Student: The target is an ABC transporter domain-containing protein: MLNCQFEYRQADFGLQVDLLTQEPVLGIVGASGSGKSSFFKCLAGLLQPQQGRIQLNQQTVFDSQQGIDVPVHQRNIAFIFQQACLFPHLNVLQNIGYAQRWKKSSTPKFASAYIVELLGLVSLLKRKVHQLSGGEAQRVAIARALLSSPDLLLLDEPTTGLDLQLRQQLLSFLNTIQQELAIPMLYITHHWEELEQLNAPQLHLAAGRLHYQD

The starting design is a 73-residue minibinder: DEEEEDLEKIFEMFKKLNKRQINKLKWLLGAPEEVSEEDADEILSDIEEAIESGNKKETKEMIERLLIIVRRR

Modelled complex:
């Protein structure tokens, strides 16, 4: 459950969010510059709202009145960007498990082998980054993010630059992830058809406000 | 060439990141824990290795995006 009411301002841009949702996947659509990425960055803690409250499940991660502002690495939110940002000198397996070298005390929610299977990466583990399609690279980035044990997955136009076939394939893997792991997802896209494939209701972000689309 | 010079400048910016910025970088790479000095050195070593052994254009695009995200605010 995501429950947030907050206001964010920068220069002549303003965002005023009032959202309560339990949807397993929720789409965010809107024009370029409407504030979709700023909305995600506020949720993740990369941008600080001027006032309000953000609650993920039972955890308050931001509350301006109580002085709560949980750091990004403690919110249990994973952020998938348009580009996969993989280390080109590492193979797929090494990229997916990159952060495991520093985990000293925590047990991840999901086994690495299970995530690799769910994202169709078993046959790709020894490949170098340049040998991957854009869709395969995104699945590697998603696998890496899932090993951080997130409670919420934020996907910012993850199909950008993919042809139709690769886009449909990535969406199919996202459906599998949603069904098997039950991690809530917020999904930014310009293509409403992707939200139909994800069976996701959509919100429209316009003039800094979110509106349900019927 | 021009991309090699850009990569060296970008790498120098990574070396100047403070602890808060390194925590963001570590989080982006899948690690939820606080950064130690050893963690910071390991990340810088991997960025340097990517510069030396990777495709220059892909490496530049990757590390520029990481740098922009972590230096913001």
């Amino acid at each position: 459950m995501l429950n947030c009411q907050f206001e964010y301002r920068q220069a002549d841009f303003g965002l005023q969010v009032d959202l309560l949702t339990q949807e397993p996947v929720l789409g965010i659509v809107g024009a370029s510059g409407s504030g979709k990425s700023s909305f995600f960055k506020c949720l993740a803690g990369l941008l600080q709202p001027q006032q309000g409250r953000i609650q993920l499940n039972q955890q308050t991660v931001f509350d301006s009145q109580q002085g709560i502002d949980v750091p990004v690495h403690q919110r249990n939110i994973a952020f998938i960007f348009q580009q996969a940002c993989l280390f080109p000198h590492l193979n797929v397996l090494q990229n997916i498990g990159y952060a495991q070298r520093w985990k000293k005390s925590s047990t991840p929610k999901f086994a690495s082998a299970y995530i690799v299977e769910l994202l169709g990466l078993v046959s790709l583990l020894k490949r170098k980054v340049h040998q991957l399609s854009g869709g395969e690279a995104q699945r590697v980035a998603i696998a890496r993010a899932l090993l951080s044990s997130p409670d919420l997955l934020l996907l910012d136009e993850p199909t950008t630059g993919l042809d139709l076939q690769l886009r449909q394939q990535l969406l199919s893997f996202l459906n599998t992830i949603q069904q098997e792991l039950a991690i809530p997802m917020l999904y930014i896209t310009h293509h409403w058809e992707e939200l139909e494939q994800l069976n996701a209701p959509q919100l429209h972000l316009a003039a800094g406000r979110l509106h349900y689309q019927d | 060439d021009e991309e090699e010079e850009d990569l060296e400048k970008i790498f120098e910016m990574f070396k100047k990141l403070n602890k808060r910025q390194i925590n963001k970088l570590k989080w982006l790479l899948g690690a939820p824990e606080e950064v130690s000095e050893e963690d910071a050195d390991e990340i810088l070593s991997d960025i340097e290795e990517a510069i030396e052994s990777g495709n220059k254009k892909e490496t530049k695009e990757m590390i520029e995006r990481l740098l922009i995200i972590v230096r913001r605010r």

How does it sit on the target?

Tutor: All the structures and binding effects we discuss are computed predictions, not measurements. On the binder's second helix, Trp27 nestles among target Ala44, Leu46, Val72, His73 and Phe79, while Leu28 and Leu29 meet aromatic rings. The third helix runs past target Phe87, His89, Tyr98, Arg101 and Trp102, and the fourth covers target Cys85.

Student: The first round is Ala31→Met, at a binder loop residue resting against target Trp102. What happens?

Tutor: Predicted binding is greatly reduced, and no reliable bound arrangement emerges. There is probably too little room for methionine's long side chain.

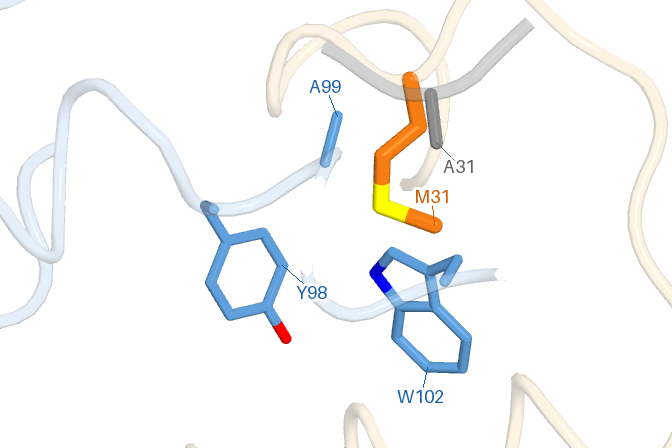
Ala31→Met, with the old side chain gray, the new one orange, and target Tyr98, Ala99 and Trp102 blue. In every panel, a dashed line is a polar contact in that particular model; the text goes by what most predictions agree on, which may be fewer bonds.

Student: What about Ile63→Leu, in the fourth helix? The isoleucine has no lasting contact with the target.

Tutor: It is predicted to bind far better and becomes the working design, the base for further mutations. Leucine makes no lasting contact either, though binder Glu34 gains a hydrogen bond to target His73. Leucine favors helices and may settle the fold, but its contacts don't explain the gain.

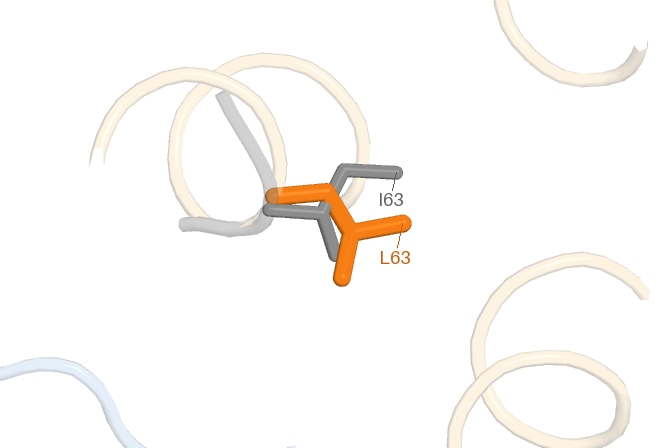
Ile63→Leu, with no target residue near enough to draw.

Student: Binder Ala50, in the third helix, lies against target Pro88 and His89. How does Ala50→Gly fare?

Tutor: Predicted binding is reduced. Glycine only grazes target His89, although the backbone of binder Asp46 gains a hydrogen bond to that histidine. Removing the methyl group likely costs both packing and helix stability.

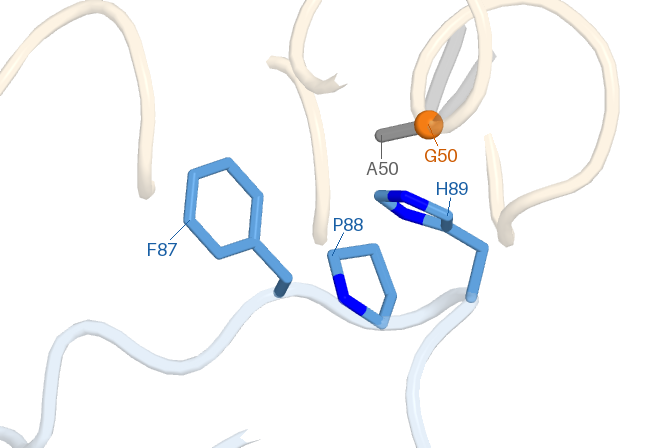
Ala50→Gly beside target Phe87, Pro88 and His89.

Student: Next come Glu49→Lys and Met62→Phe together. The third-helix glutamate touches target His89, and the fourth-helix methionine touches target Cys85 and Phe87.

Tutor: The pair is predicted to bind worse. Phenylalanine keeps the methionine's contacts and adds target Leu86 and Pro88, while lysine hardly reaches target His89. The charge reversal may be unwelcome, but the two effects can't be separated.

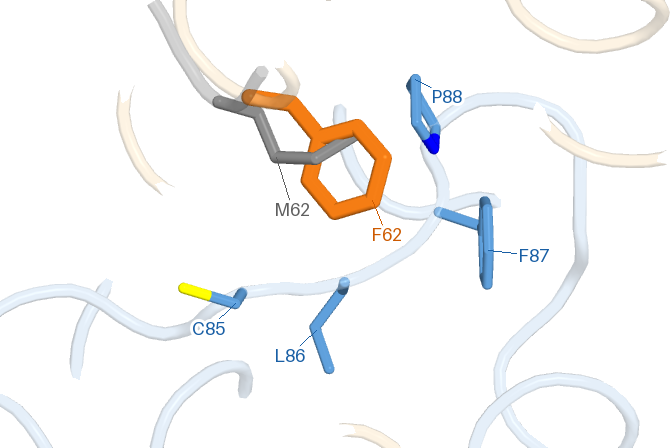
Met62→Phe with target Cys85, Leu86, Phe87 and Pro88.

Student: And Glu33→Thr? In the working design, this loop glutamate just brushes target His73, Lys103 and Lys104.

Tutor: Predicted binding is essentially unchanged, so Glu33 stays. Threonine still brushes target His73 and Lys103, and binder Pro32 now meets that histidine. Such light contacts probably contribute little either way.

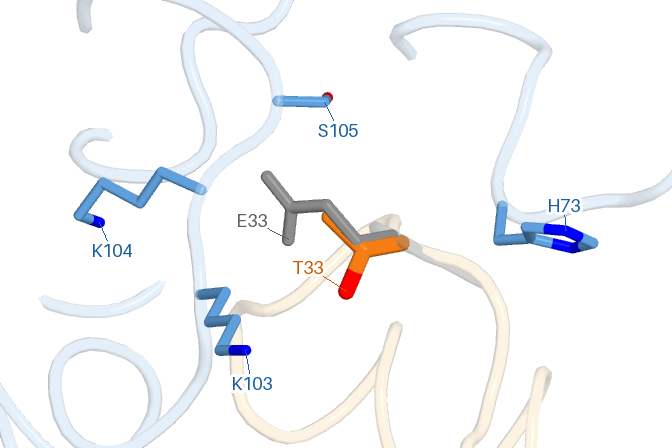
Glu33→Thr near target His73, Lys103, Lys104 and Ser105.

Student: What of Leu28→Met with Ser53→Met? The leucine leans on target Phe81, and the serine, in the third helix, skims target His89.

Tutor: This round reduces predicted binding. Each methionine keeps its predecessor's contact, so the contacts offer no explanation. Branched leucine may fit the ring better than flexible methionine, though either mutation could be responsible.

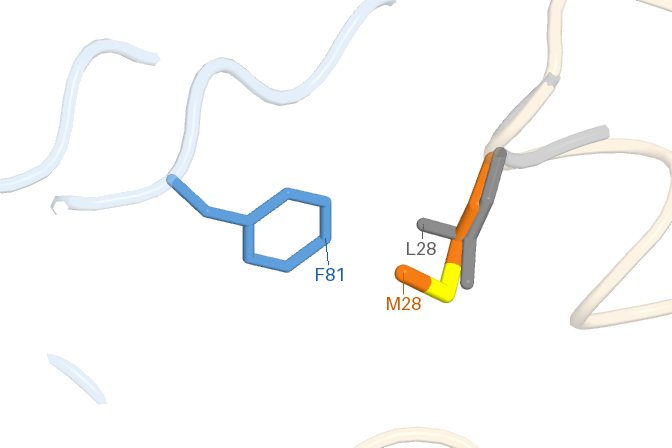
Leu28→Met against target Phe81.

Student: Binder Arg72, in the tail, sits near the like charge of target Lys41. What does Arg72→Asp do?

Tutor: It leaves predicted binding about the same and isn't kept. The like-charge pairing disappears, but aspartate finds no steady partner. Any repulsion at this chain end is presumably weak.

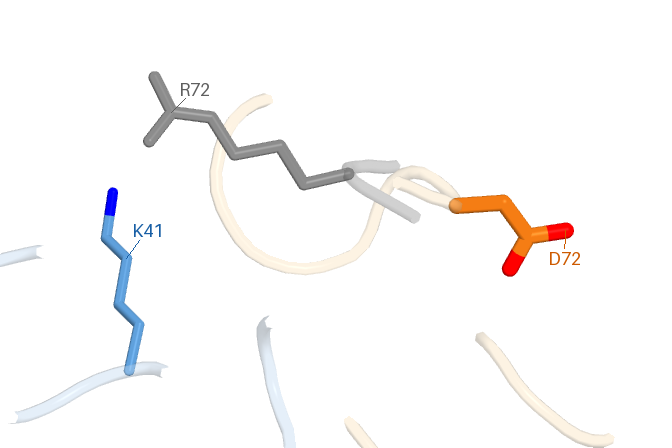
Arg72→Asp with target Lys41.

Student: Now take Pro32→Leu and Arg73→Gln. The loop proline rests on target Ser148, and the terminal arginine grazes target Leu46.

Tutor: That variant is predicted to bind far worse. Leucine still meets target Ser148, and glutamine grazes target Leu47. Elsewhere, binder Ala31 loses target Ala99, and binder Met62 loses target Phe87. This suggests a shift in how the binder sits, which can't be assigned to one mutation.

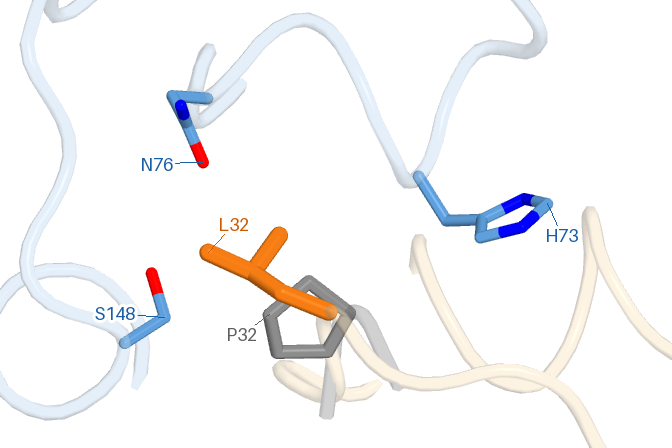
Pro32→Leu near target His73, Asn76 and Ser148.

Student: Suppose Met62→Phe comes with Ile43→Phe. The methionine touches target Cys85 and Phe87, and the third-helix isoleucine touches target Trp102.

Tutor: There is no real change in predicted binding, and neither is carried forward. Binder Phe43 keeps target Trp102, and binder Phe62 again spans target Cys85 through Pro88. Binder Ser53 gains contact with target His89, but binder Glu42 loses its hydrogen bond to target Trp102. Gains and losses may cancel.

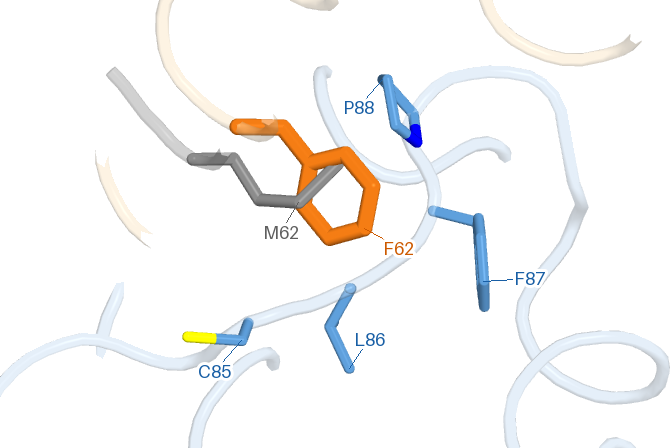
Met62→Phe alongside target Cys85, Leu86, Phe87 and Pro88.

Student: How about Glu33→Leu with Asp39→Ser? The glutamate has only its light loop contacts, while the third-helix aspartate lies against target Trp102 and hydrogen-bonds to it.

Tutor: Predicted binding falls sharply. Leucine settles on target His73, which binder Asn23 and Trp27 lose. Serine has no lasting contact, and binder Lys26 also leaves target Trp102. The lost hydrogen bond, the rearrangement around the histidine, or both could be the cause.

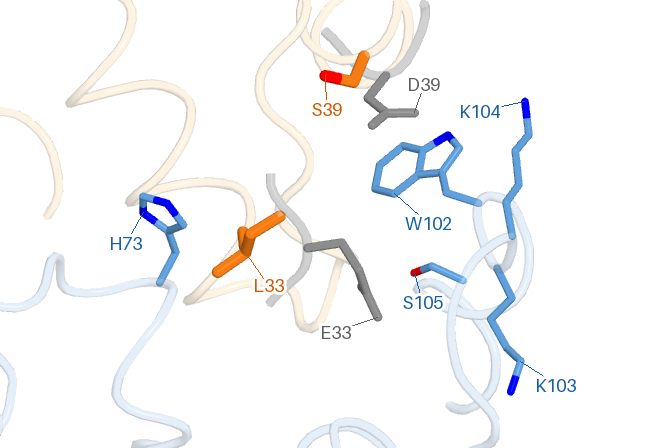
Glu33→Leu and Asp39→Ser with target His73, Trp102, Lys103, Lys104 and Ser105.

Student: The next round pairs Leu29→Pro with Glu42→Asp. The leucine contacts target Phe87 and Tyr98, and the third-helix glutamate hydrogen-bonds to target Trp102.

Tutor: It is predicted to bind much worse, and the binder can't be placed with confidence. Proline lacks the backbone hydrogen a helix uses and would cover those rings poorly. That makes it the likelier culprit, though the shorter acid may contribute.

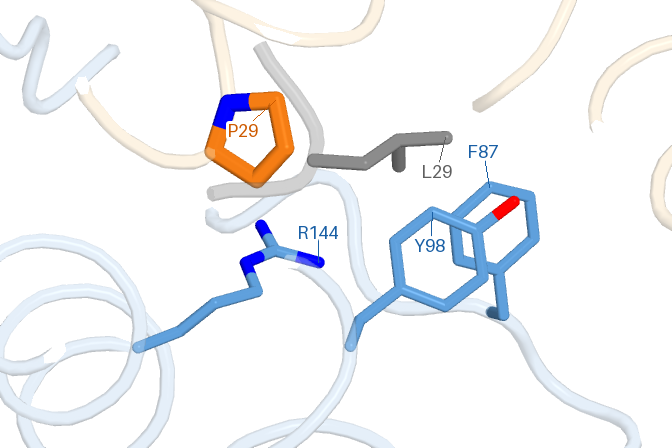
Leu29→Pro near target Phe87, Tyr98 and Arg144.

Student: What does Pro32→Lys do alone, where the proline meets target Ser148?

Tutor: Predicted binding holds roughly level, so proline stays. Lysine hydrogen-bonds to target Asn76 and the backbone of target Ser148 and Ser149, while binder Ala31 loses target Ala99. Surface hydrogen bonds compete with water, which may be why they bring no net gain.

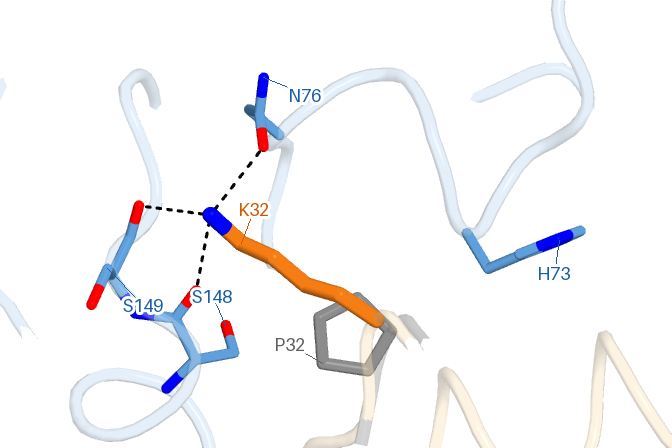
Pro32→Lys with target His73, Asn76, Ser148 and Ser149.

Student: And Glu34→Ile with Asp46→Ser? The loop glutamate hydrogen-bonds to target His73. The third-helix aspartate touches target Phe87, hydrogen-bonds to target Tyr98 and forms a salt bridge with target Arg101.

Tutor: Together they greatly reduce predicted binding. Serine keeps the aromatic contacts and hydrogen bond but loses the salt bridge, and isoleucine only skims target His73. Binder Trp27 loses that histidine and its hydrogen bond to the backbone of target Ile77. New contacts, including a salt bridge from binder Glu49 to target Arg101, apparently can't compensate for removing the two acids.

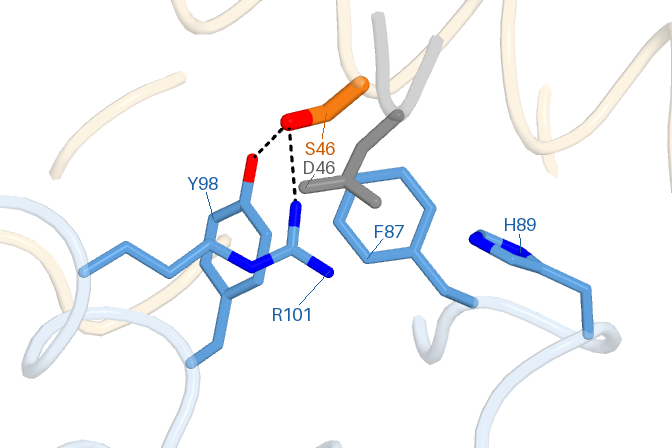
Asp46→Ser among target Phe87, His89, Tyr98 and Arg101.

Student: What about Glu8→Lys with Lys26→Ala? The first-helix glutamate has no lasting target contact, and the second-helix lysine lies against target Trp102.

Tutor: Predicted binding is greatly improved, and both join Leu63 in the working design. Binder Lys8 makes no steady contact, and the alanine just grazes target Trp102. Binder Pro32 now meets target Lys104 and binder Glu33 hydrogen-bonds to target Ser105, though some contacts go, including binder Glu34's bond to target His73. Removing a long, positive side chain may let the loop settle against this lysine-rich stretch, but neither mutation can be credited alone.

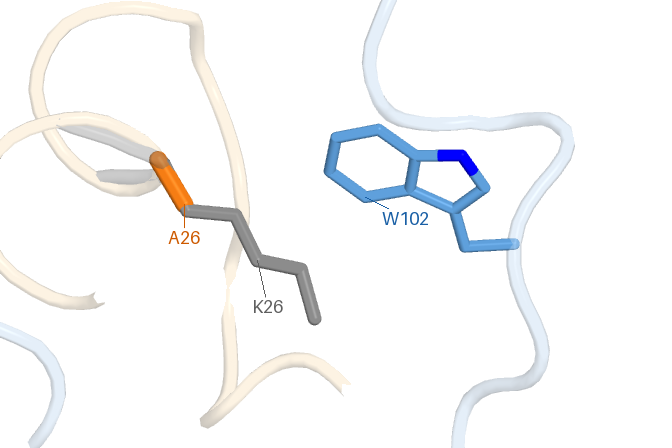
Lys26→Ala beside target Trp102.

Student: Next is Ala31→Pro with Met62→Phe. The alanine rests on target Trp102, and the methionine now touches target Cys85 and Leu86.

Tutor: This variant is predicted to bind far worse. Proline meets target Ala99 and Ser148 instead, and the binder loop loses packing against target Lys104 and Ser105. Phenylalanine makes the same contacts as in the neutral round with Ile43→Phe, so loop distortion is a plausible, unproven cause.

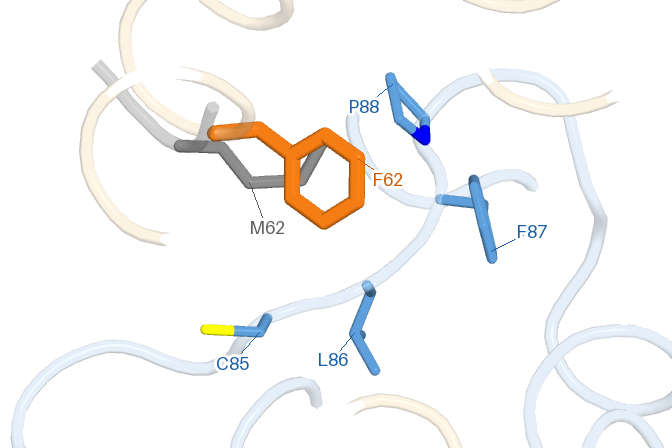
Met62→Phe facing target Cys85, Leu86, Phe87 and Pro88.

Student: Binder Lys24, in the second helix, lies across target Leu46 and Val72. How does Lys24→Arg fare?

Tutor: Predicted binding is about unchanged, and lysine stays. Arginine touches the same pair, although binder Ile47 loses target Phe87. Either side chain's hydrocarbon stem can probably cover this nonpolar patch.

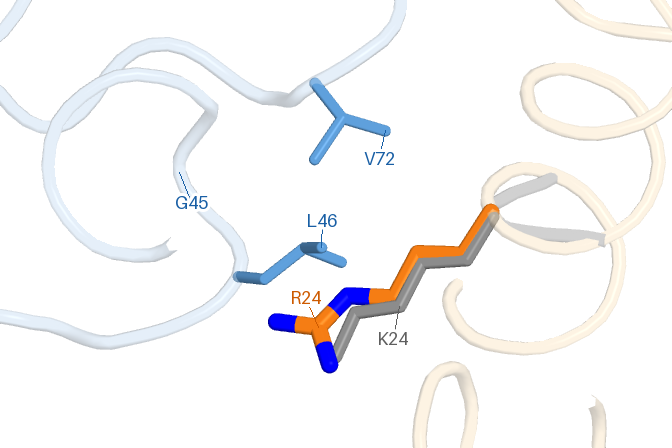
Lys24→Arg near target Gly45, Leu46 and Val72.

Student: And Asp46→Ala? Here the aspartate touches target Phe87, hydrogen-bonds to target His89 and Tyr98, and pairs with target Arg101.

Tutor: A large reduction in predicted binding follows. Alanine still touches target Phe87 and Tyr98, but both hydrogen bonds and the salt bridge vanish, along with some packing elsewhere. This single mutation suggests that the site needs the carboxylate's polar interactions.

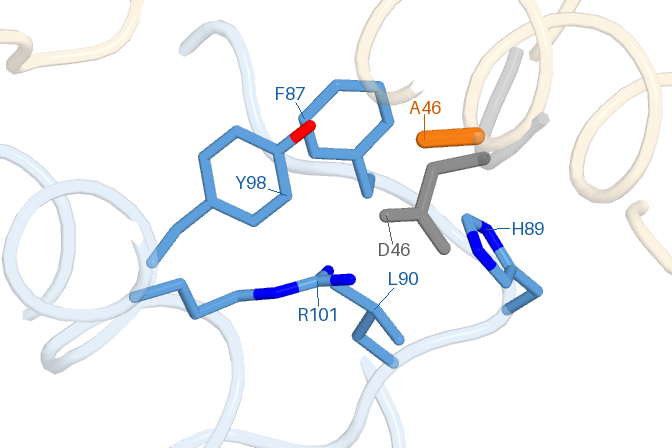
Asp46→Ala with target Phe87, His89, Leu90, Tyr98 and Arg101.

Student: Which design comes out best overall?

Tutor: The one carrying Glu8→Lys, Lys26→Ala and Ile63→Leu. It has a confidently modelled interface and is predicted to bind far better than the start: DEEEEDLKKIFEMFKKLNKRQINKLAWLLGAPEEVSEEDADEILSDIEEAIESGNKKETKEMLERLLIIVRRR

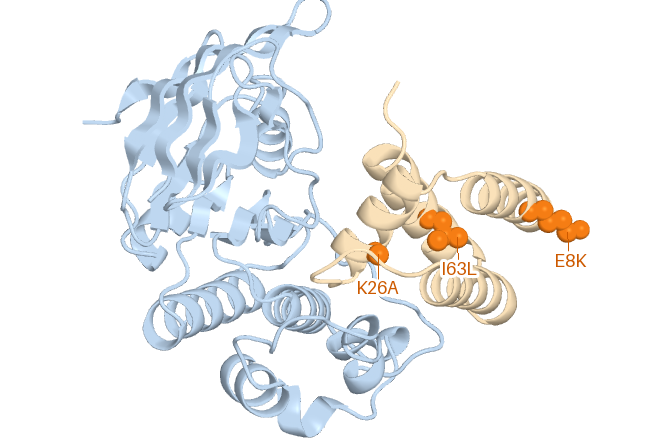
The final complex, with the target pale blue, the binder pale orange and side chains that differ from the start as orange spheres.

Student: So what does this target want from a binder?

Tutor: The predictions favor nonpolar packing around an acidic anchor. The clearest case is binder Asp46, facing target His89, Tyr98 and Arg101. Binder Trp27 fills the patch around target Phe79, though no round varies it, and binder Leu28 and Leu29 cover target Phe81, Phe87 and Tyr98. Binder Asp39, Glu42 and Ile43 surround target Trp102.

They also favor alanine at binder positions 31 and 50, leucine at 63 despite its lack of direct contact, and Lys8 together with Ala26. Binder positions 24, 32, 33 and 72 each tolerate at least one substitution, and extra contacts, like those of binder Lys32 or Phe62, need not improve predicted binding. The predictions argue against bulk at binder position 31, glycine or proline in the contacting helices, and removing the acid at position 46.